# Tuning a helical minibinder against fungal PEP1

The target is the vacuolar protein sorting/targeting protein PEP1 from Basidiomycota, and the sequence used here may be a single domain of it.

Target sequence: MASNEDIKLSEEHPPTARAITAFKTIEGSIKNHMIKLRRDWNKHEPRMWAATEGLSDEELTNWTAEKDLVGTRAGAVAYGVIIFGRIRIPALSKSGYVFVRIFDPSDEAKSDRDVEFHSIFTNEIRNPATAHEVGKENDIIDYRAIQTDEDKLEFFNE

Starting minibinder, 87 residues: SSSAEEEEEERRIEEELEFLKQLAEQLRKRKFELEKQSSSSSSSALNSALSSQISQVKSQLSFVYIRIDVLYAQLSILRRRRKKRNQ

Computed backbone of the complex, before any changes:
């Protein structure tokens, strides 16, 4: 429904109890998608899940929304809220996160609450040292599914 | 009835979402391949053709992602209506 121009996002903040409940509701869907994406993208370049090399699927997904959802940004849309979450992957030796988009339906139909998993963000990584003419993008290096402390939780619709 | 029509529309939307997500993945792989070729090329003719193909894939991805968001919004409305009817 919405582009970045149509949604006003909050600043990133610790998750509310409602956000934790929403992410917990679809935790399995997120974990299954992580496993599928890693498996699908291991076959060729770019290896977007390379930061998780050596982790089993169980280690990759041993996070929980209650412990590991450490930040969120939210924006109101028709009939609910789009929430972007920063989820820590505790099995990584360095701080690493997945960024996840979900939809949490509004209170108008409280008995019919259906949280939706939307997507996991993948970051385009480009060589900042590549010399290019004005208007050209730097050379692409990778797509990266694991984000760092330096990466901002921004709008995405992937 | 309109109830049956909405439930069929819900299924149609779910099928289209699955298709579009798979298409987006294919387009992202294609975009990466094209950009890697462009980075390694010194031919001005090849680079011009690659730039055109990259632009086309970017436009296709943008359309697909926008369509996915529209479908999510429609789906959430239909799912809420169905659950209200079943109370």
């Amino acid at each position: 429904m919405a582009s970045n121009e149509d949604i006003k996002l909050s600043e990133e903040h610790p998750p509310t109890a409602r956000a934790i409940t929403a992410f917990k509701t679809i935790e399995g869907s997120i974990k299954n998608h992580m496993i599928k994406l890693r498996r699908d993208w291991n076959k060729h370049e770019p290896r977007m899940w390379a930061a998780t090399e050596g982790l089993s699927d169980e280690e990759l997904t041993n996070w929980t929304a209650e412990k590991d959802l450490v930040g969120t940004r939210a924006g109101a849309v028709a009939y609910g809220v789009i929430i972007f979450g920063r989820i820590r992957i505790p099995a990584l030796s360095k701080s690493g996160y997945v960024f996840v988009r979900i939809f949490d339906p509004s209170d108008e139909a409280k008995s019919d609450r259906d949280v939706e998993f939307h997507s996991i963000f993948t970051n385009e990584i480009r060589n900042p040292a590549t010399a290019h003419e004005v208007g050209k993008e730097n050379d692409i290096i990778d797509y990266r599914a694991i984000q760092t402390d330096e990466d901002k939780l921004e709008f995405f619709n992937e | 009835s309109s109830s049956a029509e909405e439930e069929e529309e819900e299924r149609r939307i779910e099928e289209e979402l699955e298709f579009l997500k798979q298409l987006a993945e294919q387009l992202r792989k294609r975009k990466f391949e094209l950009e890697k070729q462009s980075s390694s090329s010194s031919s001005s003719a090849l680079n011009s053709a690659l730039s055109s193909q990259i632009s086309q894939v970017k436009s296709q991805l943008s359309f697909v992602y926008i369509r996915i968001d529209v479908l999510y919004a429609q789906l959430s409305i239909l799912r809420r209506r169905r659950k209200k009817r079943n109370q």

The site spans helices, strands and loops. Binder helix 1 lies against target W41, P46 and Y143 and the loop carrying E137, D139 and I140. Helix 2 crosses target Y79, R101, F103 and H118 on its way to the acidic E116 and D114. All structures and binding outcomes here are computed predictions, with nothing measured in an assay.

## 1. E35H/K83R

The E35H/K83R variant is predicted to bind far better than the start and becomes the running best. Binder E35 forms a salt bridge with target R126, but it also sits close to the negative charges of E124 and E137. Histidine gives up both the bridge and the repulsion, settling against target D139 and I140 with hydrogen bonds to D139 and the I140 backbone.

On helix 2, binder K83 pairs only with target D114, whereas arginine also bridges to D107 and E108 and touches P105. Its broad guanidinium group is well suited to clustered carboxylates. Both mutations plausibly help, but their contributions cannot be separated.

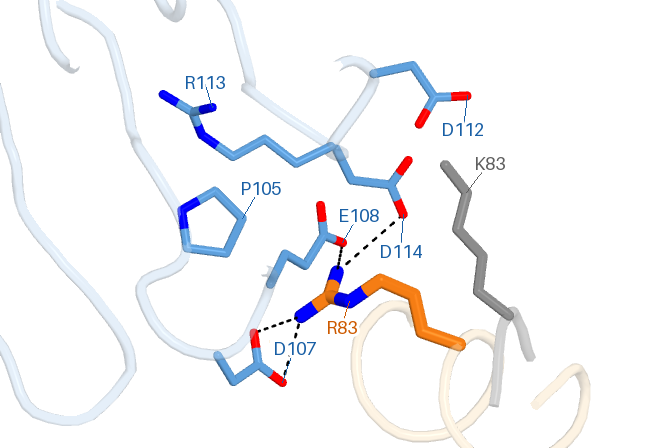
K83R, with the old side chain in gray, the new one in orange and target residues including P105, D107, E108 and D114 in blue. These views use one predicted model apiece and draw its polar contacts as dashes; some don't hold up in repeat predictions, and the text doesn't count them.

## 2. K29V

With K29V, the design is predicted to bind better, so valine is carried forward. Both the old and new side chains rest against target W41 from helix 1. A compact hydrophobic group may cover the indole at less cost than a flexible, charged lysine, although the contacts alone do not explain the gain.

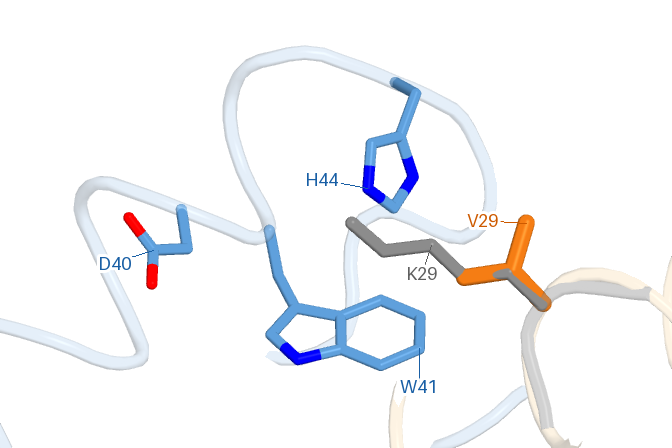
K29V beside target D40, W41 and H44.

## 3. K31R/F32L

Next is K31R/F32L, which is predicted to bind far worse and is discarded. In the running best, binder K31 pairs with target E124 and leans on I140, despite the nearby positive charge of R126. Binder F32 nestles among target E45, P46, I141 and Y143.

The variant cannot be placed reliably on the target, so its contacts are unknown. Leucine may fill the ring's space poorly, or arginine may be harder to accommodate beside target R126.

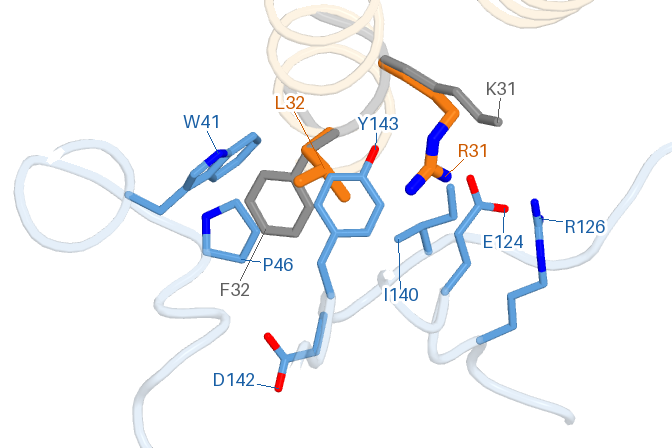
K31R/F32L laid onto the earlier design's pose, near target P46, E124, R126, I140 and Y143.

## 4. D69N

D69N yields a design predicted to bind worse, and aspartate stays. From helix 2, binder D69 forms a salt bridge with target R101 and a hydrogen bond with N4. Asparagine hydrogen-bonds to target R101 and N157 instead. Because the two side chains are nearly the same size, the comparison suggests that the negative charge matters, and that neutral hydrogen bonds do not fully replace it.

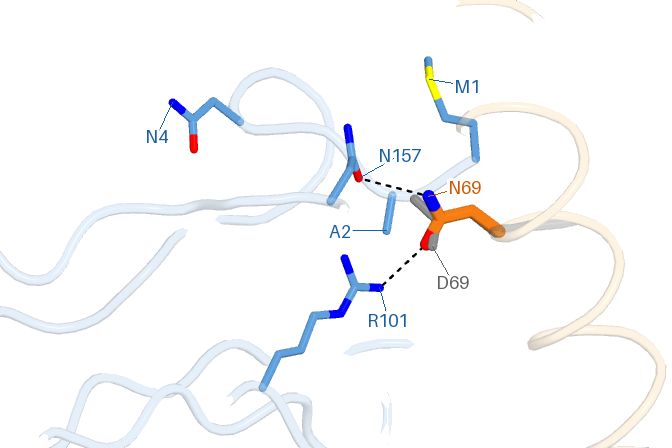
D69N with target N4, R101 and N157.

## 5. H35K/Y65N

Combining H35K/Y65N gives a variant predicted to bind far worse, and neither mutation is kept. Beforehand, binder H35 hydrogen-bonds to the target loop at D139 and I140, while binder Y65 lies against target N157 and E158. Afterward, no dependable binding arrangement emerges.

Lysine might seem a natural partner for an acidic loop, but it may not reproduce histidine's geometry. Asparagine also offers much less surface than tyrosine. Either mutation, or both, could be responsible.

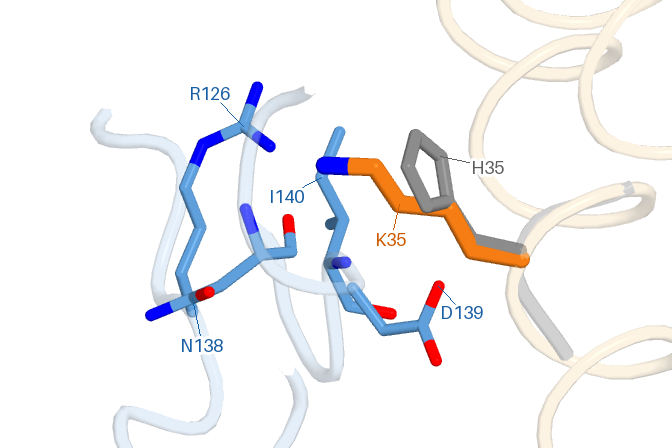
H35K overlaid on the earlier design's pose, beside target R126, N138, D139 and I140.

## 6. E25H

The E25H variant is predicted to bind about as well as the running best, which stays unchanged. Binder E25 touches target W41 and sits near the like-charged D40. Histidine removes that repulsion, keeps W41 and reaches target M48.

Nearby, binder V29 shifts from target W41 to P46, and binder R28 loses its backbone hydrogen bond to target Y143. These gains and losses may simply cancel.

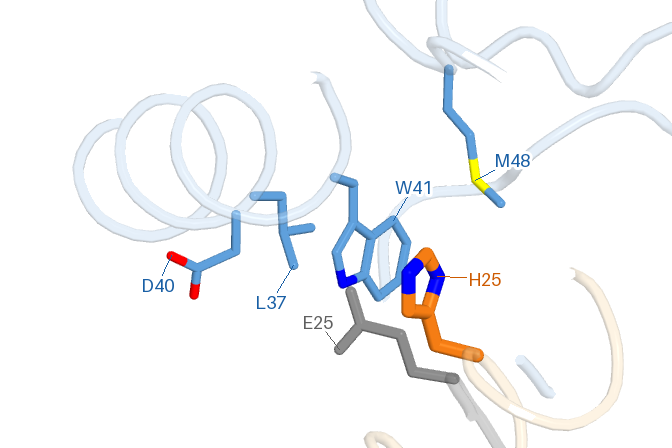
E25H among target L37, D40, W41 and M48.

## 7. Y72F

Y72F is predicted to bind far worse, so tyrosine remains. Both rings lie against target H118 from helix 2, but only tyrosine can hydrogen-bond to that residue's backbone. Binder R80 also loses contact with target Y79.

Since the mutation removes only a hydroxyl, this is good evidence that the hydrogen bond matters in the prediction. A backbone group covered by a ring can be costly to leave without a polar partner.

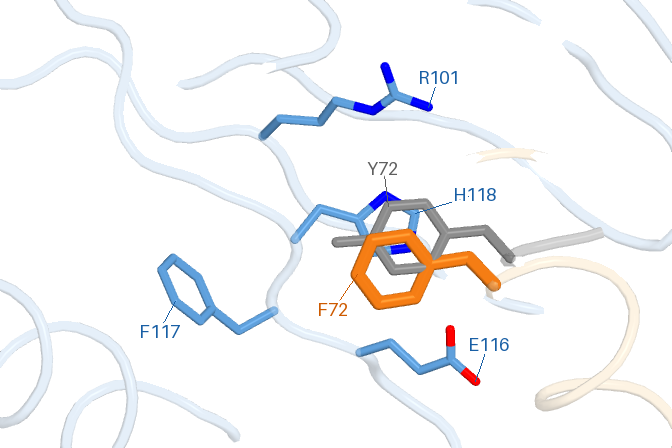
Y72F next to target R101, E116, F117 and H118.

## 8. E25M/Y72V

With E25M/Y72V, the design is predicted to bind far worse and is set aside. Binder M25 contacts target W41 and M48, much as histidine does. Binder V72 only grazes target H118 and lacks the backbone hydrogen bond. Along helix 2, binder D69 loses its bridge to target R101, and binder S76 loses target F103.

Given variants 6 and 7, the missing tyrosine is the likelier cause, though methionine is not tested alone.

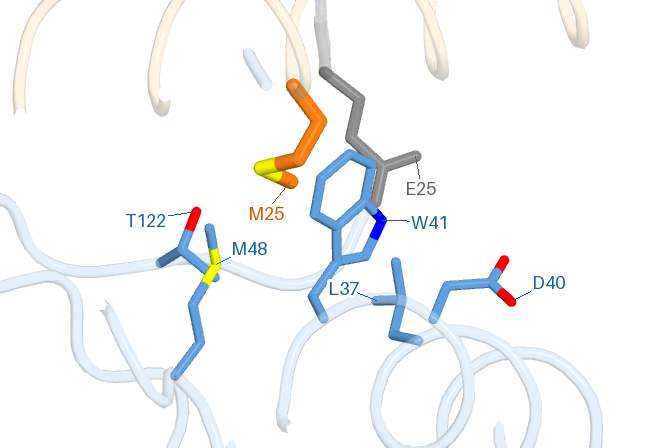
E25M with target D40, W41, M48 and T122.

## 9. L75R/S76A

The L75R/S76A pair is predicted to bind better, and both mutations join the running best. Binder L75 hardly reaches target E116, while arginine forms a salt bridge with it. Binder A76 keeps serine's contact with target F103 and adds Y79.

Target Y79 also exchanges binder I77 and R80 for A73, and binder K21 loses a hydrogen bond to the target H118 backbone. A positive charge beside an acid and a methyl group beside aromatic rings both make chemical sense, but neither can be credited separately.

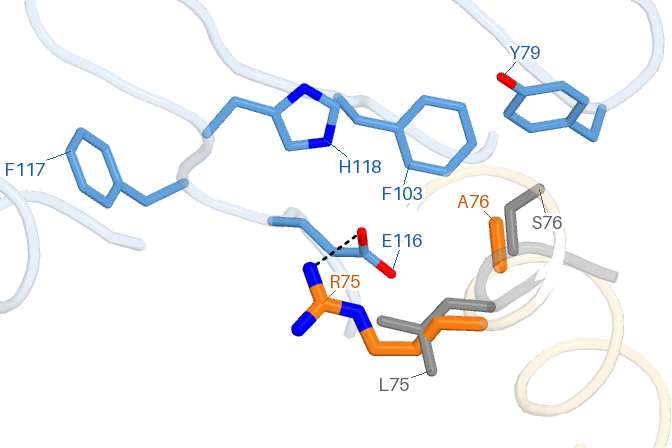
L75R/S76A facing target Y79, F103, E116 and H118.

## 10. E25R/R80E

E25R/R80E reverses two charges and is predicted to bind worse, leaving the running best in place. In that design, binder E25 hydrogen-bonds to target W41. Arginine touches target L37 and W41 without that bond, and binder K36 loses its salt bridge to target E45.

Binder R80 rests against target D107, whereas E80 finds no lasting partner. Glutamate is probably a poor match for this acidic region, but the changes on helix 1 could matter too.

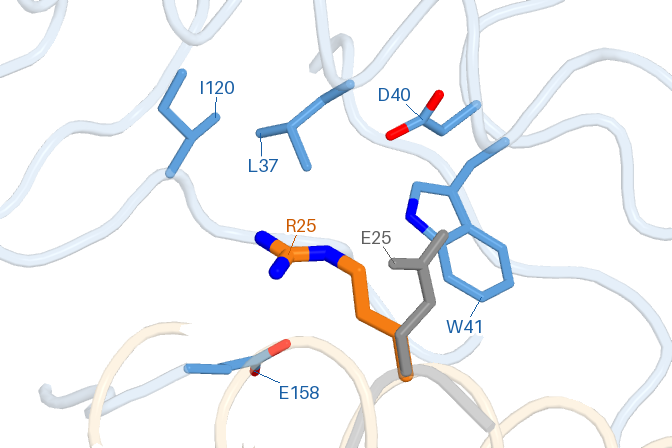
E25R near target L37, D40 and W41.

## 11. A76Y/R80I

The design carrying A76Y/R80I is predicted to bind far worse and is dropped. Binder Y76 retains target Y79 and F103 and extends to P105 and E116, while binder A73 loses Y79. Binder I80 gives up target D107 and merely brushes A109 and D114.

A wider reach does not guarantee a better fit. Tyrosine may crowd a space that suits alanine, although losing the arginine beside an acidic loop is another possible cause.

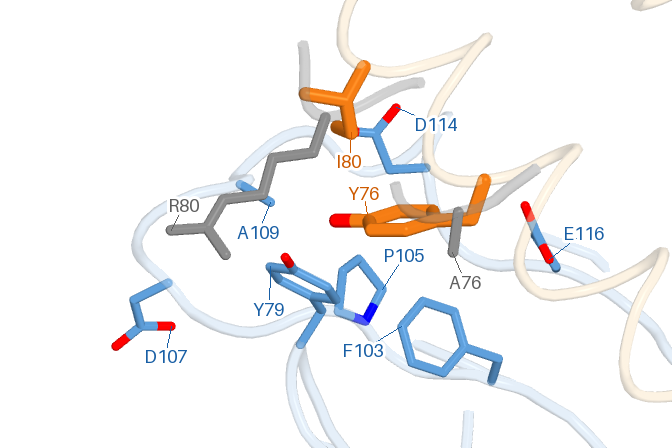
A76Y/R80I with target Y79, F103, P105, D107, D114 and E116.

## 12. Q87H

Q87H leaves predicted binding essentially unchanged and is not adopted. At the binder's C-terminus, glutamine makes only glancing contact with target E108, and histidine does the same with A109. Target Y79 switches from binder A73 and A76 to I77 and R80, which suggests some freedom in how helix 2 meets that ring.

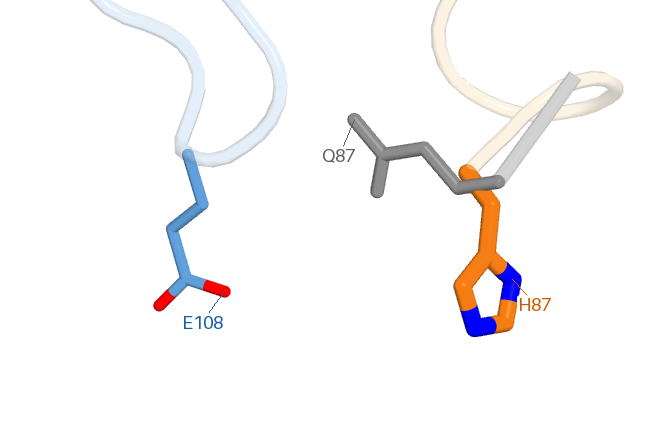
Q87H beside target E108.

## 13. E25A/R83K

With E25A/R83K, the binder is predicted to bind worse, so E25 and R83 stay. Binder A25 still touches target W41 but cannot hydrogen-bond to it, and binder R28 loses that ring. Binder K83 keeps the bridge to target D114 and touches A109, but no longer pairs with D107.

This agrees with variant 1 in pointing toward arginine at position 83, though both comparisons include a second mutation.

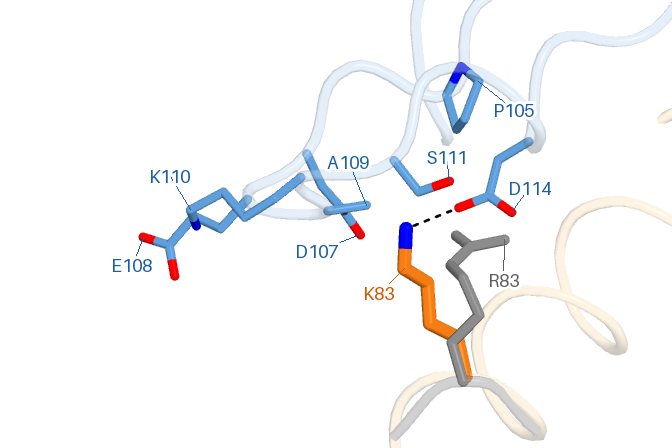
R83K among target D107, E108, A109 and D114.

## 14. A73L/A76G

A73L/A76G is predicted to bind worse and is not carried forward. Binder L73 touches target Y79 just as alanine does, with no new partner. Binder G76 loses steady contact with target Y79 and F103, and binder R28 loses target W41.

Glycine removes the methyl group and tends to destabilize helices, so it is a reasonable suspect. The added bulk of leucine cannot be excluded.

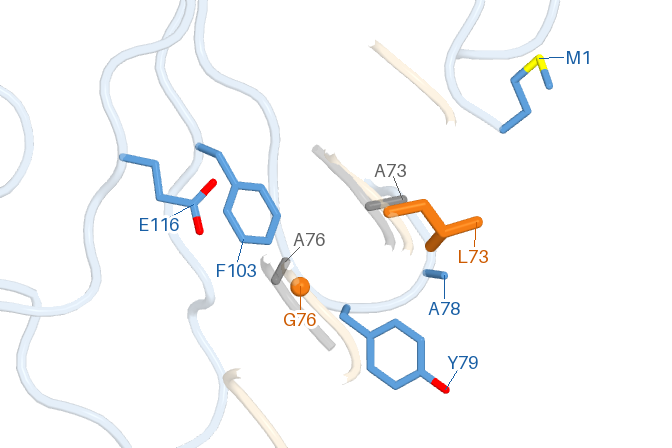
A73L/A76G opposite target M1, Y79 and F103.

## 15. R28Q/Q74V

The R28Q/Q74V variant is predicted to bind worse, and the running best stands. Binder R28 lies against target W41 and T122, hydrogen-bonds to T122 and makes a backbone hydrogen bond to Y143. Glutamine touches target W41 and Y143 but makes neither bond. The bridges from binder K36 to target E45 and binder K58 to target E137 also disappear.

Binder position 74 has no stable target contact either way, making R28Q the likelier cause, although valine could affect helix 2 indirectly.

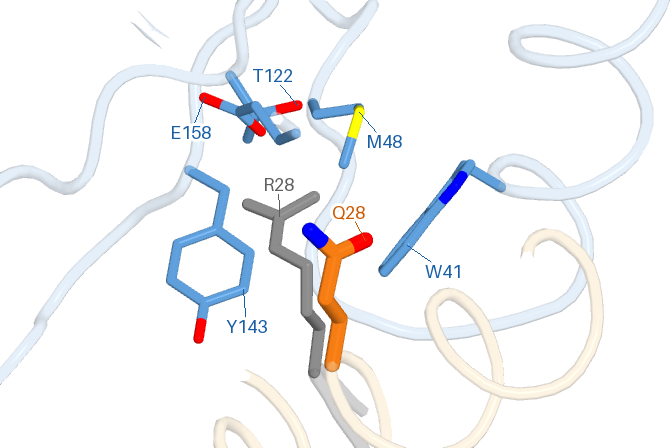
R28Q with target W41, M48, T122 and Y143.

## The overall best design

Variant 9 is the overall best. It carries K29V/E35H/L75R/S76A/K83R and is predicted to bind far better than the start, with a confidently modelled interface.

Final sequence: SSSAEEEEEERRIEEELEFLKQLAEQLRVRKFELHKQSSSSSSSALNSALSSQISQVKSQLSFVYIRIDVLYAQRAILRRRRRKRNQ

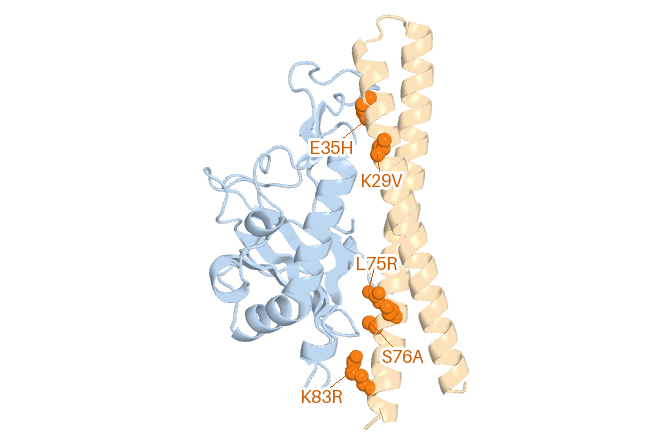
The final complex, with the target in pale blue, the binder in pale orange and the side chains that differ from the start as orange spheres.

## What this target wants from a binder

The clearest lessons come from single mutations. The predictions favor tyrosine at binder position 72 to hydrogen-bond to the target H118 backbone, aspartate at 69 opposite target R101, and valine over lysine at 29 against target W41.

Paired mutations give less certain guidance. On helix 1, the predictions favor keeping binder R28 near target T122, K31 beside target E124, the F32 ring by target P46 and Y143, and H35 at target D139 and I140. On helix 2, they favor binder Y65 against the target's C-terminus and a small alanine at 76 against target Y79 and F103. They also favor arginines at 75, 80 and 83, facing the acidic patch of target E116, D107 and D114.

The predictions argue most directly against removing the hydroxyl at binder position 72 or the charge at 69. More tentatively, they disfavor glutamate at 35 or 80, and either glycine or a bulky ring at 76. Positions 25 and 87 each tolerate histidine, with no predicted benefit.